Editing an antibody Fv against a MerR-family regulator

The target is a MerR-family transcriptional regulator from Pseudomonadota, possibly just one domain of it: MKLLDISVFSELSGVSPSILRYYEEIGLIHSVARKELRLQFDTQVTTQHALISLGKMAGFSLEKIKGMLAKDGTPQ

The starting binder is an antibody Fv: VH: QVQLQESGPGLVAPSQSLSITCTVSGFSLTSYDVNWVRQPPGKGLEWLGMIYSDGDTEYNSALKSRLSISKDNSKSQVFLKMNSLHTDDTARYYCARDQPPYIDYWGQGTTLTVSS VL: DIVLTQSPASLSASVGETVTITCRASGNVFNFLAWYQQKQGKSPQLLVYYASKLADGVPSRFSGSGSGTQYSLKINSLQPDDFGSYYCQHRFSDPHTFGGGTKLEIK

A model of the two together, with the target as the first chain:
Amino acid sequence: MKLLDISVFSELSGVSPSILRYYEEIGLIHSVARKELRLQFDTQVTTQHALISLGKMAGFSLEKIKGMLAKDGTPQ
Amino acid sequence: QVQLQESGPGLVAPSQSLSITCTVSGFSLTSYDVNWVRQPPGKGLEWLGMIYSDGDTEYNSALKSRLSISKDNSKSQVFLKMNSLHTDDTARYYCARDQPPYIDYWGQGTTLTVSS
Amino acid sequence: DIVLTQSPASLSASVGETVTITCRASGNVFNFLAWYQQKQGKSPQLLVYYASKLADGVPSRFSGSGSGTQYSLKINSLQPDDFGSYYCQHRFSDPHTFGGGTKLEIK
């Protein structure tokens, strides 16, 4: 399993670690492990982030985006 | 009961170094991130940087070469160090608890004057 | 770094007036924008987060709006207690920069 550290994910996404922790807290994304308090993510999280960004650009609320991802958060 | 209290030297000469301590209570530094913000007299707020709960730091890019933020989780203390002080560094310095997506608690601030 | 430009820098208004303060970001902050009020001699206090959500205890005469790079804080029916300085801050990416501030004075 390839893991992305929150700092690497922050760099790739352009989103600060504090907002990524907020996304995880509200269930928009899911960490799969912790290394000494540092959130670790599956590489699929980059696809989830792209979908979050697209939904926000389309004007959807975070709650609506969360509902859309929960229905099928894994595109084929 | 969340509190943050800054303490620092008050007056420092140019070219010297600043060390300010933020003592926190009512929460754990392993659970919350902490920001440093300053405000020159009569001017606006300037974000200096932050230390994340996991110990990572991020800095204002304009000041990064002169800033260092660290903490001691067991003592509930966060430290701001700034080297090569200029008179432009005269300001009130705040530490503040981060509660994404906002800052929820601020210290009262401590004034630093940089003067010959 | 994302730069926030607030306008106006200062503003005089009378009790009972409605005022609007703007914050323009140099890049999209995706509604991760907060507004803080600072009364003279005090630490800042949160008013609005996520562009439009009021913090607990904030009167409903305050409202935030906007998206993308353009955000606004509106204060209806100004009260004497509303005079002070207002700052926007984005939270989307590091660094979490502040706007330059807007000083609201009584006319």
């Amino acid at each position: 399993m390839k893991l992305l550290d929150i700092s690497v994910f922050s760099e790739l996404s352009g989103v600060s670690p504090s907002i990524l922790r907020y996304y995880e807290e509200i269930g928009l994304i899911h960490s799969v492990a912790r290394k000494e308090l540092r959130l670790q993510f599956d590489t699929q999280v980059t696809t989830q982030h792209a979908l979050i960004s697209l939904g926000k650009m389309a004007g959807f609320s975070l709650e609506k985006i969360k509902g859309m991802l929960a229905k099928d958060g894994t595109p084929q | 009961q969340v509190q943050l209290q800054e303490s620092g030297p008050g007056l420092v000469a140019p070219s010297q170094s600043l060390s300010i301590t933020c003592t926190v209570s009512g929460f754990s530094l392993t659970s919350y991130d902490v920001n440093w913000v300053r405000q020159p007299p009569g001017k606006g707020l300037e974000w200096l940087g932050m230390i994340y709960s996991d110990g990572d730091t991020e800095y204002n890019s304009a000041l990064k070469s002169r800033l260092s933020i660290s903490k001691d989780n067991s003592k509930s203390q966060v430290f701001l160090k700034m080297n090569s002080l200029h008179t432009d560094d005269t300001a009130r310095y705040y530490c503040a608890r981060d509660q994404p997506p906002y800052i929820d608690y601020w210290g009262q601030g401590t004034t630093l004057t940089v003067s010959s | 770094d994302i730069v926030l430009t607030q306008s106006p820098a200062s503003l005089s208004a009378s009790v009972g007036e409605t005022v609007t303060i703007t914050c323009r970001a140099s890049g999209n902050v995706f509604n991760f924008l907060a507004w803080y009020q600072q009364k003279q001699g005090k630490s800042p206090q949160l008013l609005v987060y996520y562009a439009s959500k009021l913090a607990d205890g904030v009167p409903s005469r305050f409202s935030g709006s906007g998206s993308g790079t353009q955000y606004s804080l509106k204060i209806n029916s100004l009260q004497p207690d509303d005079f002070g300085s207002y700052y926007c801050q984005h939270r989307f990416s590091d660094p979490h920069t502040f706007g330059g501030g807007t000083k609201l004075e009584i006319k």

Binder residues carry H: or L: for the heavy or light chain, target residues have no prefix, and numbering is sequential along each chain. The site is mostly helical. The heavy chain meets Pro17, Ser18, Arg21 and Tyr22, along with Leu37 and Arg38 outside the helices. The light chain covers Val15 and Ser16 in a loop, and Ile19, Tyr22, Tyr23, Lys56 and Leu62 in helices. All structures and outcomes here are computed predictions, so real binding may differ.

Each design edits the incumbent, the best design so far. We begin with H:Y52E, which replaces a CDR-H2 ring lying against Pro17 and Ser18. In predicted binding, the variant underperforms the incumbent. It has no reliable pose, but a charged glutamate is plausibly a poor substitute for an aromatic face against proline.

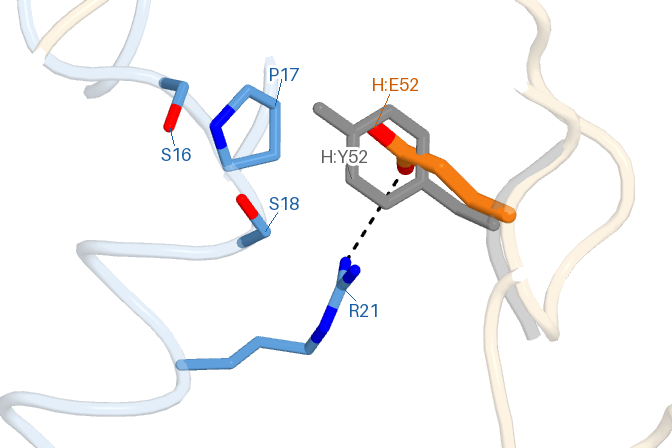
H:Y52E near Pro17 and Ser18, with the old side chain gray, the new one orange and target residues blue. Each close-up shows one of several predicted models, with close polar atoms joined by dashes; the discussion ignores those that don't recur across predictions.

Here L:F92M and L:H96L are examined together in CDR-L3. L:Phe92 touches Val15 and shares a backbone hydrogen bond with Ser16, to which L:His96 also hydrogen-bonds. Predicted binding is diminished. The new contacts are uncertain, and either edit could be disturbing the hold on this loop.

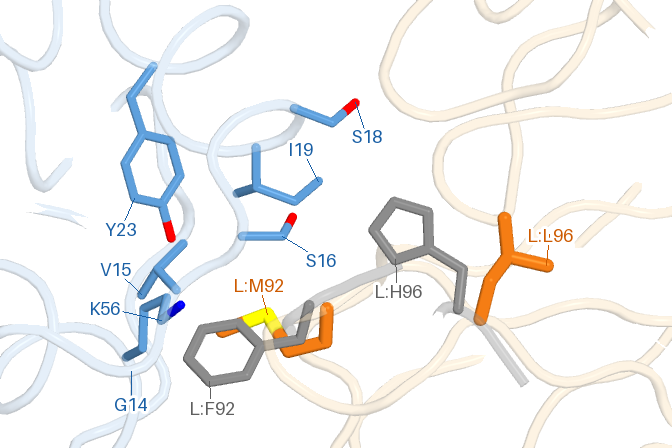
L:F92M and L:H96L with Val15, Ser16 and Ile19.

The next design pairs H:P101T, at a CDR-H3 proline resting on Tyr22, with L:F92Y, at the ring beside Val15. The pair seems to help modelled binding, and this becomes the incumbent. Both new residues keep their predecessors' contacts. Elsewhere, L:Phe30 gains Met57, while H:Pro100 loses its packing against Ser18 and L:His96 its packing against Ser16. The interface may be settling differently, but neither edit can be credited alone.

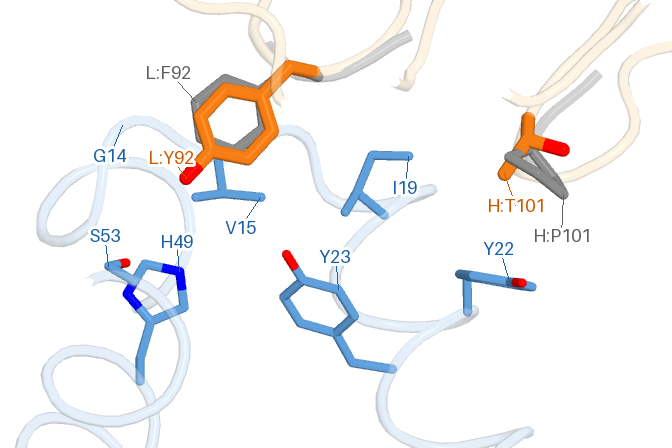
H:P101T and L:F92Y with Val15, Tyr22 and Tyr23.

L:F32M changes a CDR-L1 ring nestled among Ile19, Tyr22 and Tyr23. With this edit, the target is expected to find the binder a much looser partner. No dependable pose emerges. Methionine is also hydrophobic, so the loss suggests that the flat, rigid shape of the ring matters.

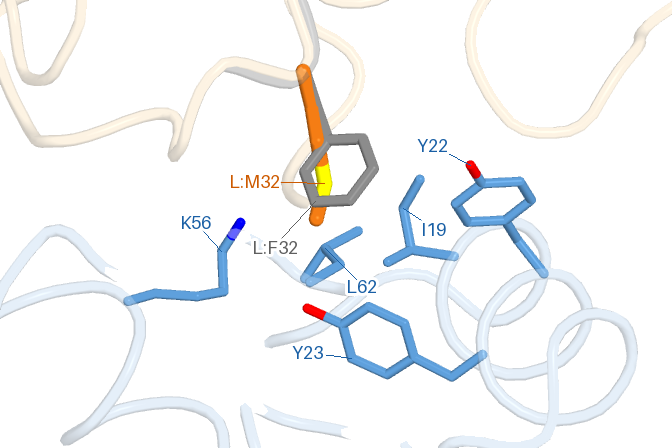
L:F32M laid onto the earlier design's pose, with Ile19, Tyr22 and Tyr23.

L:F30G removes a side chain that lies against Lys56 and Met57, while L:Y92F restores the original ring beside Val15. The variant's computed binding falls far below the incumbent's, and its placement is unresolved. Glycine gives up packing and may loosen CDR-L1, although the reversion could share the blame.

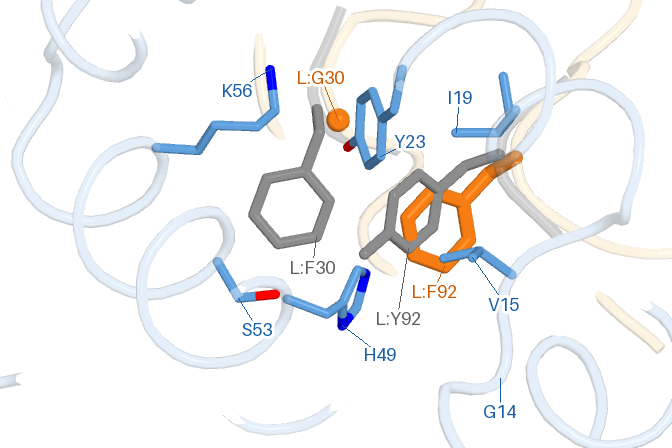
L:F30G and L:Y92F with Val15, Tyr23 and Lys56.

Now consider H:D33A with H:Y52G. H:Asp33, in CDR-H1, only grazes Ser18 and Arg21, whereas H:Tyr52 covers Pro17 and Ser18. Predicted binding is reduced. The alanine makes no consistent contact and the glycine just brushes Arg21. New packing by H:Asp56 on Arg38 and H:Glu58 on Pro17 apparently cannot make up for the missing side chains.

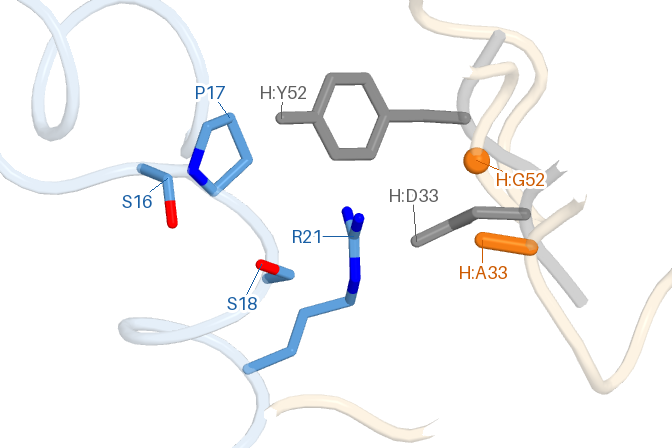
H:D33A and H:Y52G with Pro17, Ser18 and Arg21.

L:F32L puts leucine in place of the ring that meets Ile19, Tyr22 and Tyr23. This seems to hurt modelled binding badly, and leaves no trustworthy pose. A branched aliphatic side chain probably cannot reproduce aromatic packing against the tyrosines any more than methionine can.

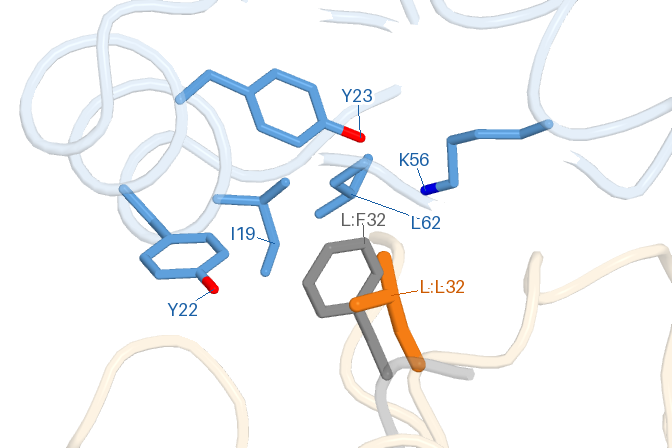
L:F32L with Ile19, Tyr22 and Tyr23.

L:F30M and L:F32I exchange both CDR-L1 rings, one on Lys56 and Met57, the other on Ile19 and the tyrosines. If both are introduced, the binder is predicted to be a far looser partner. Its contacts cannot be assigned. Losing L:Phe32 could be explanation enough, so we learn little about L:Met30.

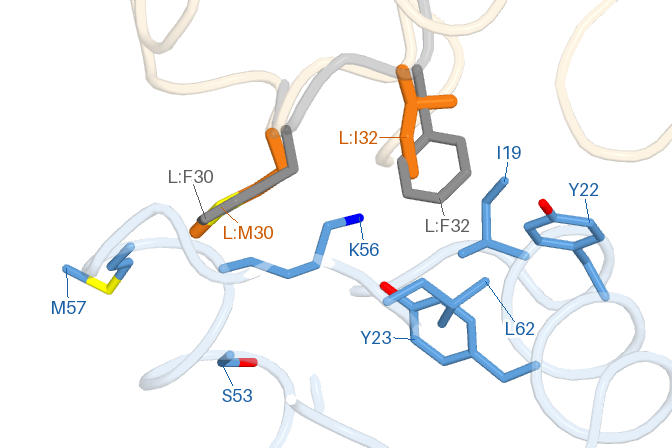
L:F30M and L:F32I with Tyr22, Tyr23, Lys56 and Met57.

H:D54Y replaces a CDR-H2 aspartate that forms salt bridges with Arg21 and Arg38 and touches Leu37. The variant outperforms the incumbent in predicted binding and takes its place. H:Tyr54 gives up the salt bridges but lies against Ile6, Arg21, Leu37 and Arg38. Arginine offers a flat group and an aliphatic stem as well as a charge, and covering these together with hydrophobic neighbours is probably worth more here than ion pairing.

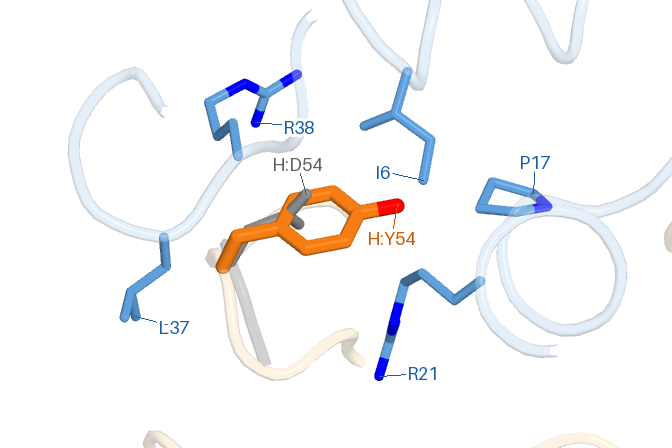
H:D54Y with Ile6, Arg21, Leu37 and Arg38.

Here L:Y92H is examined, at the residue that touches Val15 and bonds to the Ser16 backbone. Computed binding is essentially unaffected, and the incumbent keeps tyrosine. Histidine preserves the backbone bond and trades the Val15 packing for a hydrogen bond to Lys56, apparently an even exchange.

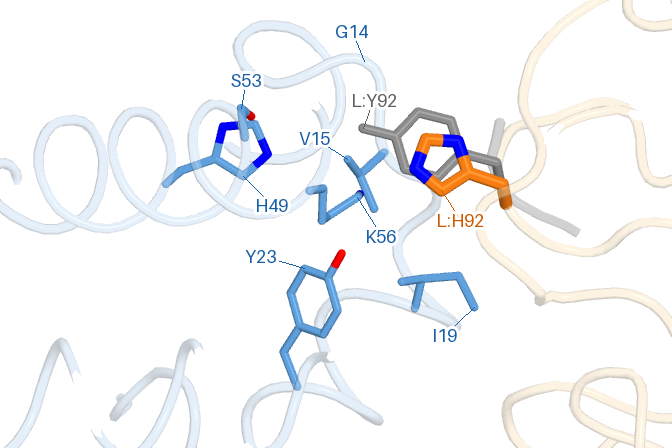
L:Y92H with Val15, Tyr23 and Lys56.

H:Y54K substitutes lysine for the ring spanning Ile6, Arg21, Leu37 and Arg38. In the prediction, this seems to hurt binding severely. No convincing pose is found. The likely cost is lost packing combined with a positive charge beside the target's arginines.

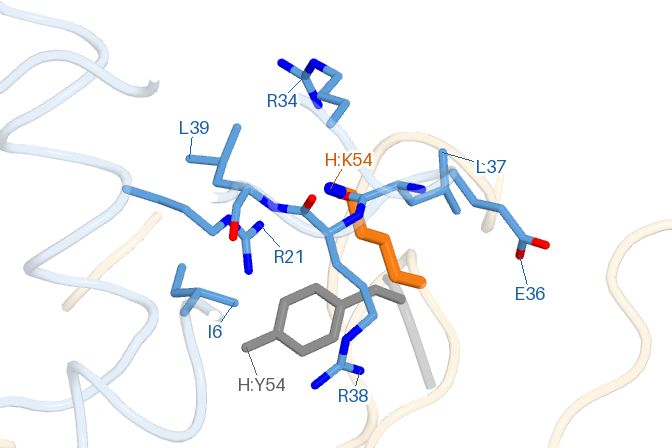
H:Y54K laid onto the earlier design's pose, with Ile6, Arg21, Leu37 and Arg38.

H:T101D and L:F32I both alter residues touching Tyr22, with L:Phe32 also reaching Ile19 and Tyr23. The target is expected to find this design a much weaker partner. The binder adopts a different pose, in which H:Asp101 hydrogen-bonds to Ser18 and forms a salt bridge with Arg21, while L:Ile32 meets Ser18 and Tyr22. Attractive new contacts, it appears, need not repay the loss of an existing fit.

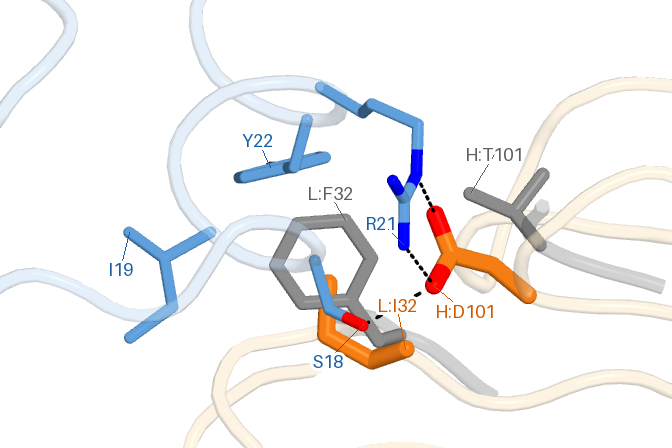
H:T101D and L:F32I with Ser18, Arg21 and Tyr22, the old binder laid onto the new pose.

H:T101V and L:F32L edit the same neighbours of Tyr22. This variant's predicted binding trails the incumbent's by a wide margin. Valine contacts Ile19 and Tyr22, but leucine retains only Ile19. L:Tyr50 shifts from Leu62 to Tyr22, and the backbone hydrogen bonds from L:Phe30 to Lys56 and L:Arg91 to Ser16 disappear. Since L:F32L is damaging alone, valine need not be responsible.

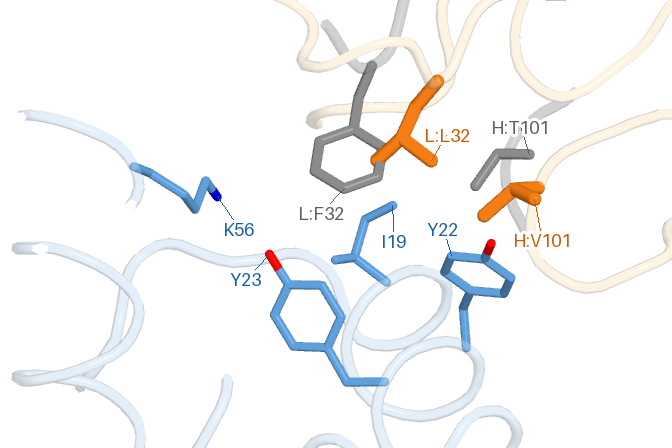
H:T101V and L:F32L with Ile19, Tyr22 and Tyr23.

Next we examine H:D33Q with L:Y92M. In the current incumbent, H:Asp33 forms a salt bridge with Arg21, and L:Tyr92 holds Val15 and Ser16. Modelled binding is greatly diminished. Glutamine merely skims Arg21, and methionine has only glancing contact with Ser16, Ile19 and Lys56. The lost salt bridge and the lost grip on the loop may both contribute.

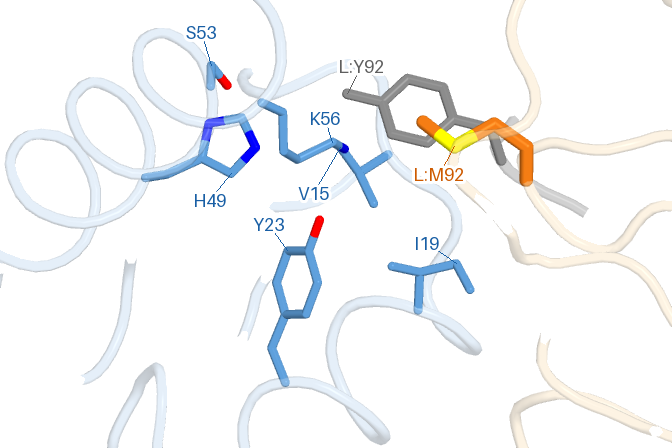
L:Y92M with Val15, Ile19 and Lys56.

H:P100R replaces a CDR-H3 proline that rests on Tyr22. The edit seems to help predicted binding and is carried forward. Arginine keeps Tyr22, extends along Ser18 and Arg21, and forms a salt bridge with Glu25. These gains presumably outweigh repulsion from the nearby Arg21.

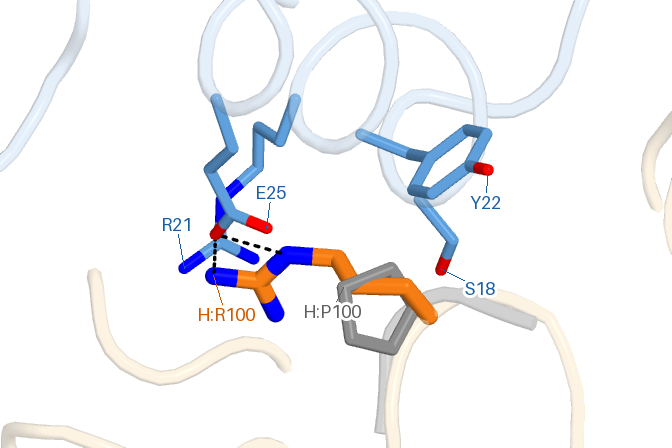
H:P100R with Ser18, Arg21, Tyr22 and Glu25.

H:T30N and H:D98N change a CDR-H1 threonine against Leu37 and a CDR-H3 aspartate that scarcely reaches Ser18. With both in place, the binder is expected to be a looser partner. The asparagines make the same contacts as before, so contacts do not explain the decline.

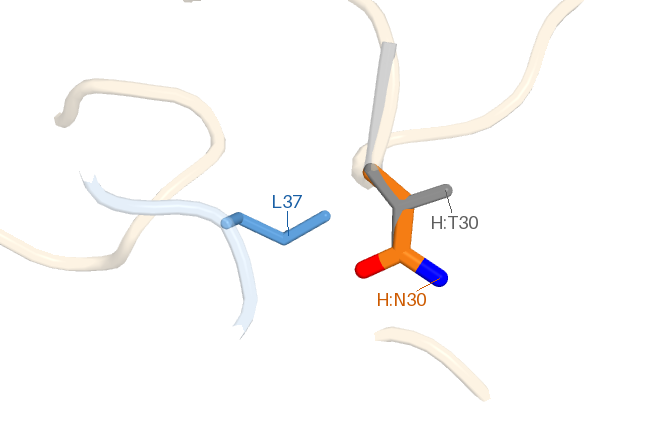
H:T30N beside Leu37.

The best design overall carries H:D54Y, H:P100R, H:P101T and L:F92Y. It is predicted to bind far better than the start, with a confidently modelled interface.

Its sequence is: VH: QVQLQESGPGLVAPSQSLSITCTVSGFSLTSYDVNWVRQPPGKGLEWLGMIYSYGDTEYNSALKSRLSISKDNSKSQVFLKMNSLHTDDTARYYCARDQRTYIDYWGQGTTLTVSS VL: DIVLTQSPASLSASVGETVTITCRASGNVFNFLAWYQQKQGKSPQLLVYYASKLADGVPSRFSGSGSGTQYSLKINSLQPDDFGSYYCQHRYSDPHTFGGGTKLEIK

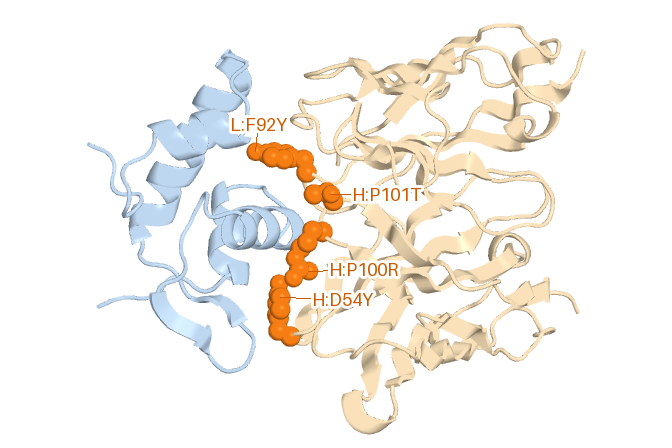
The whole final complex, with the target pale blue, the binder pale orange and side chains that differ from the start as orange spheres.

What does this target want from a binder? The predictions most consistently favor L:Phe32 against Ile19, Tyr22 and Tyr23. They also favor H:Tyr54 across Ile6, Leu37 and the arginines, H:Tyr52 on Pro17, and the long, positive H:Arg100 reaching Glu25. At L:92 they favor a ring, with tyrosine and histidine about equal and both keeping the backbone bond to Ser16. Support for H:Asp33, H:Thr101, L:Phe30 and L:His96 is less direct, because each is changed only alongside another edit.

The same predictions argue against aliphatic side chains at L:32, lysine at H:54 and glutamate at H:52. On this surface they favor keeping aromatic faces over the hydrophobic patches, and adding charge where it reaches an opposite charge without displacing a well-packed ring.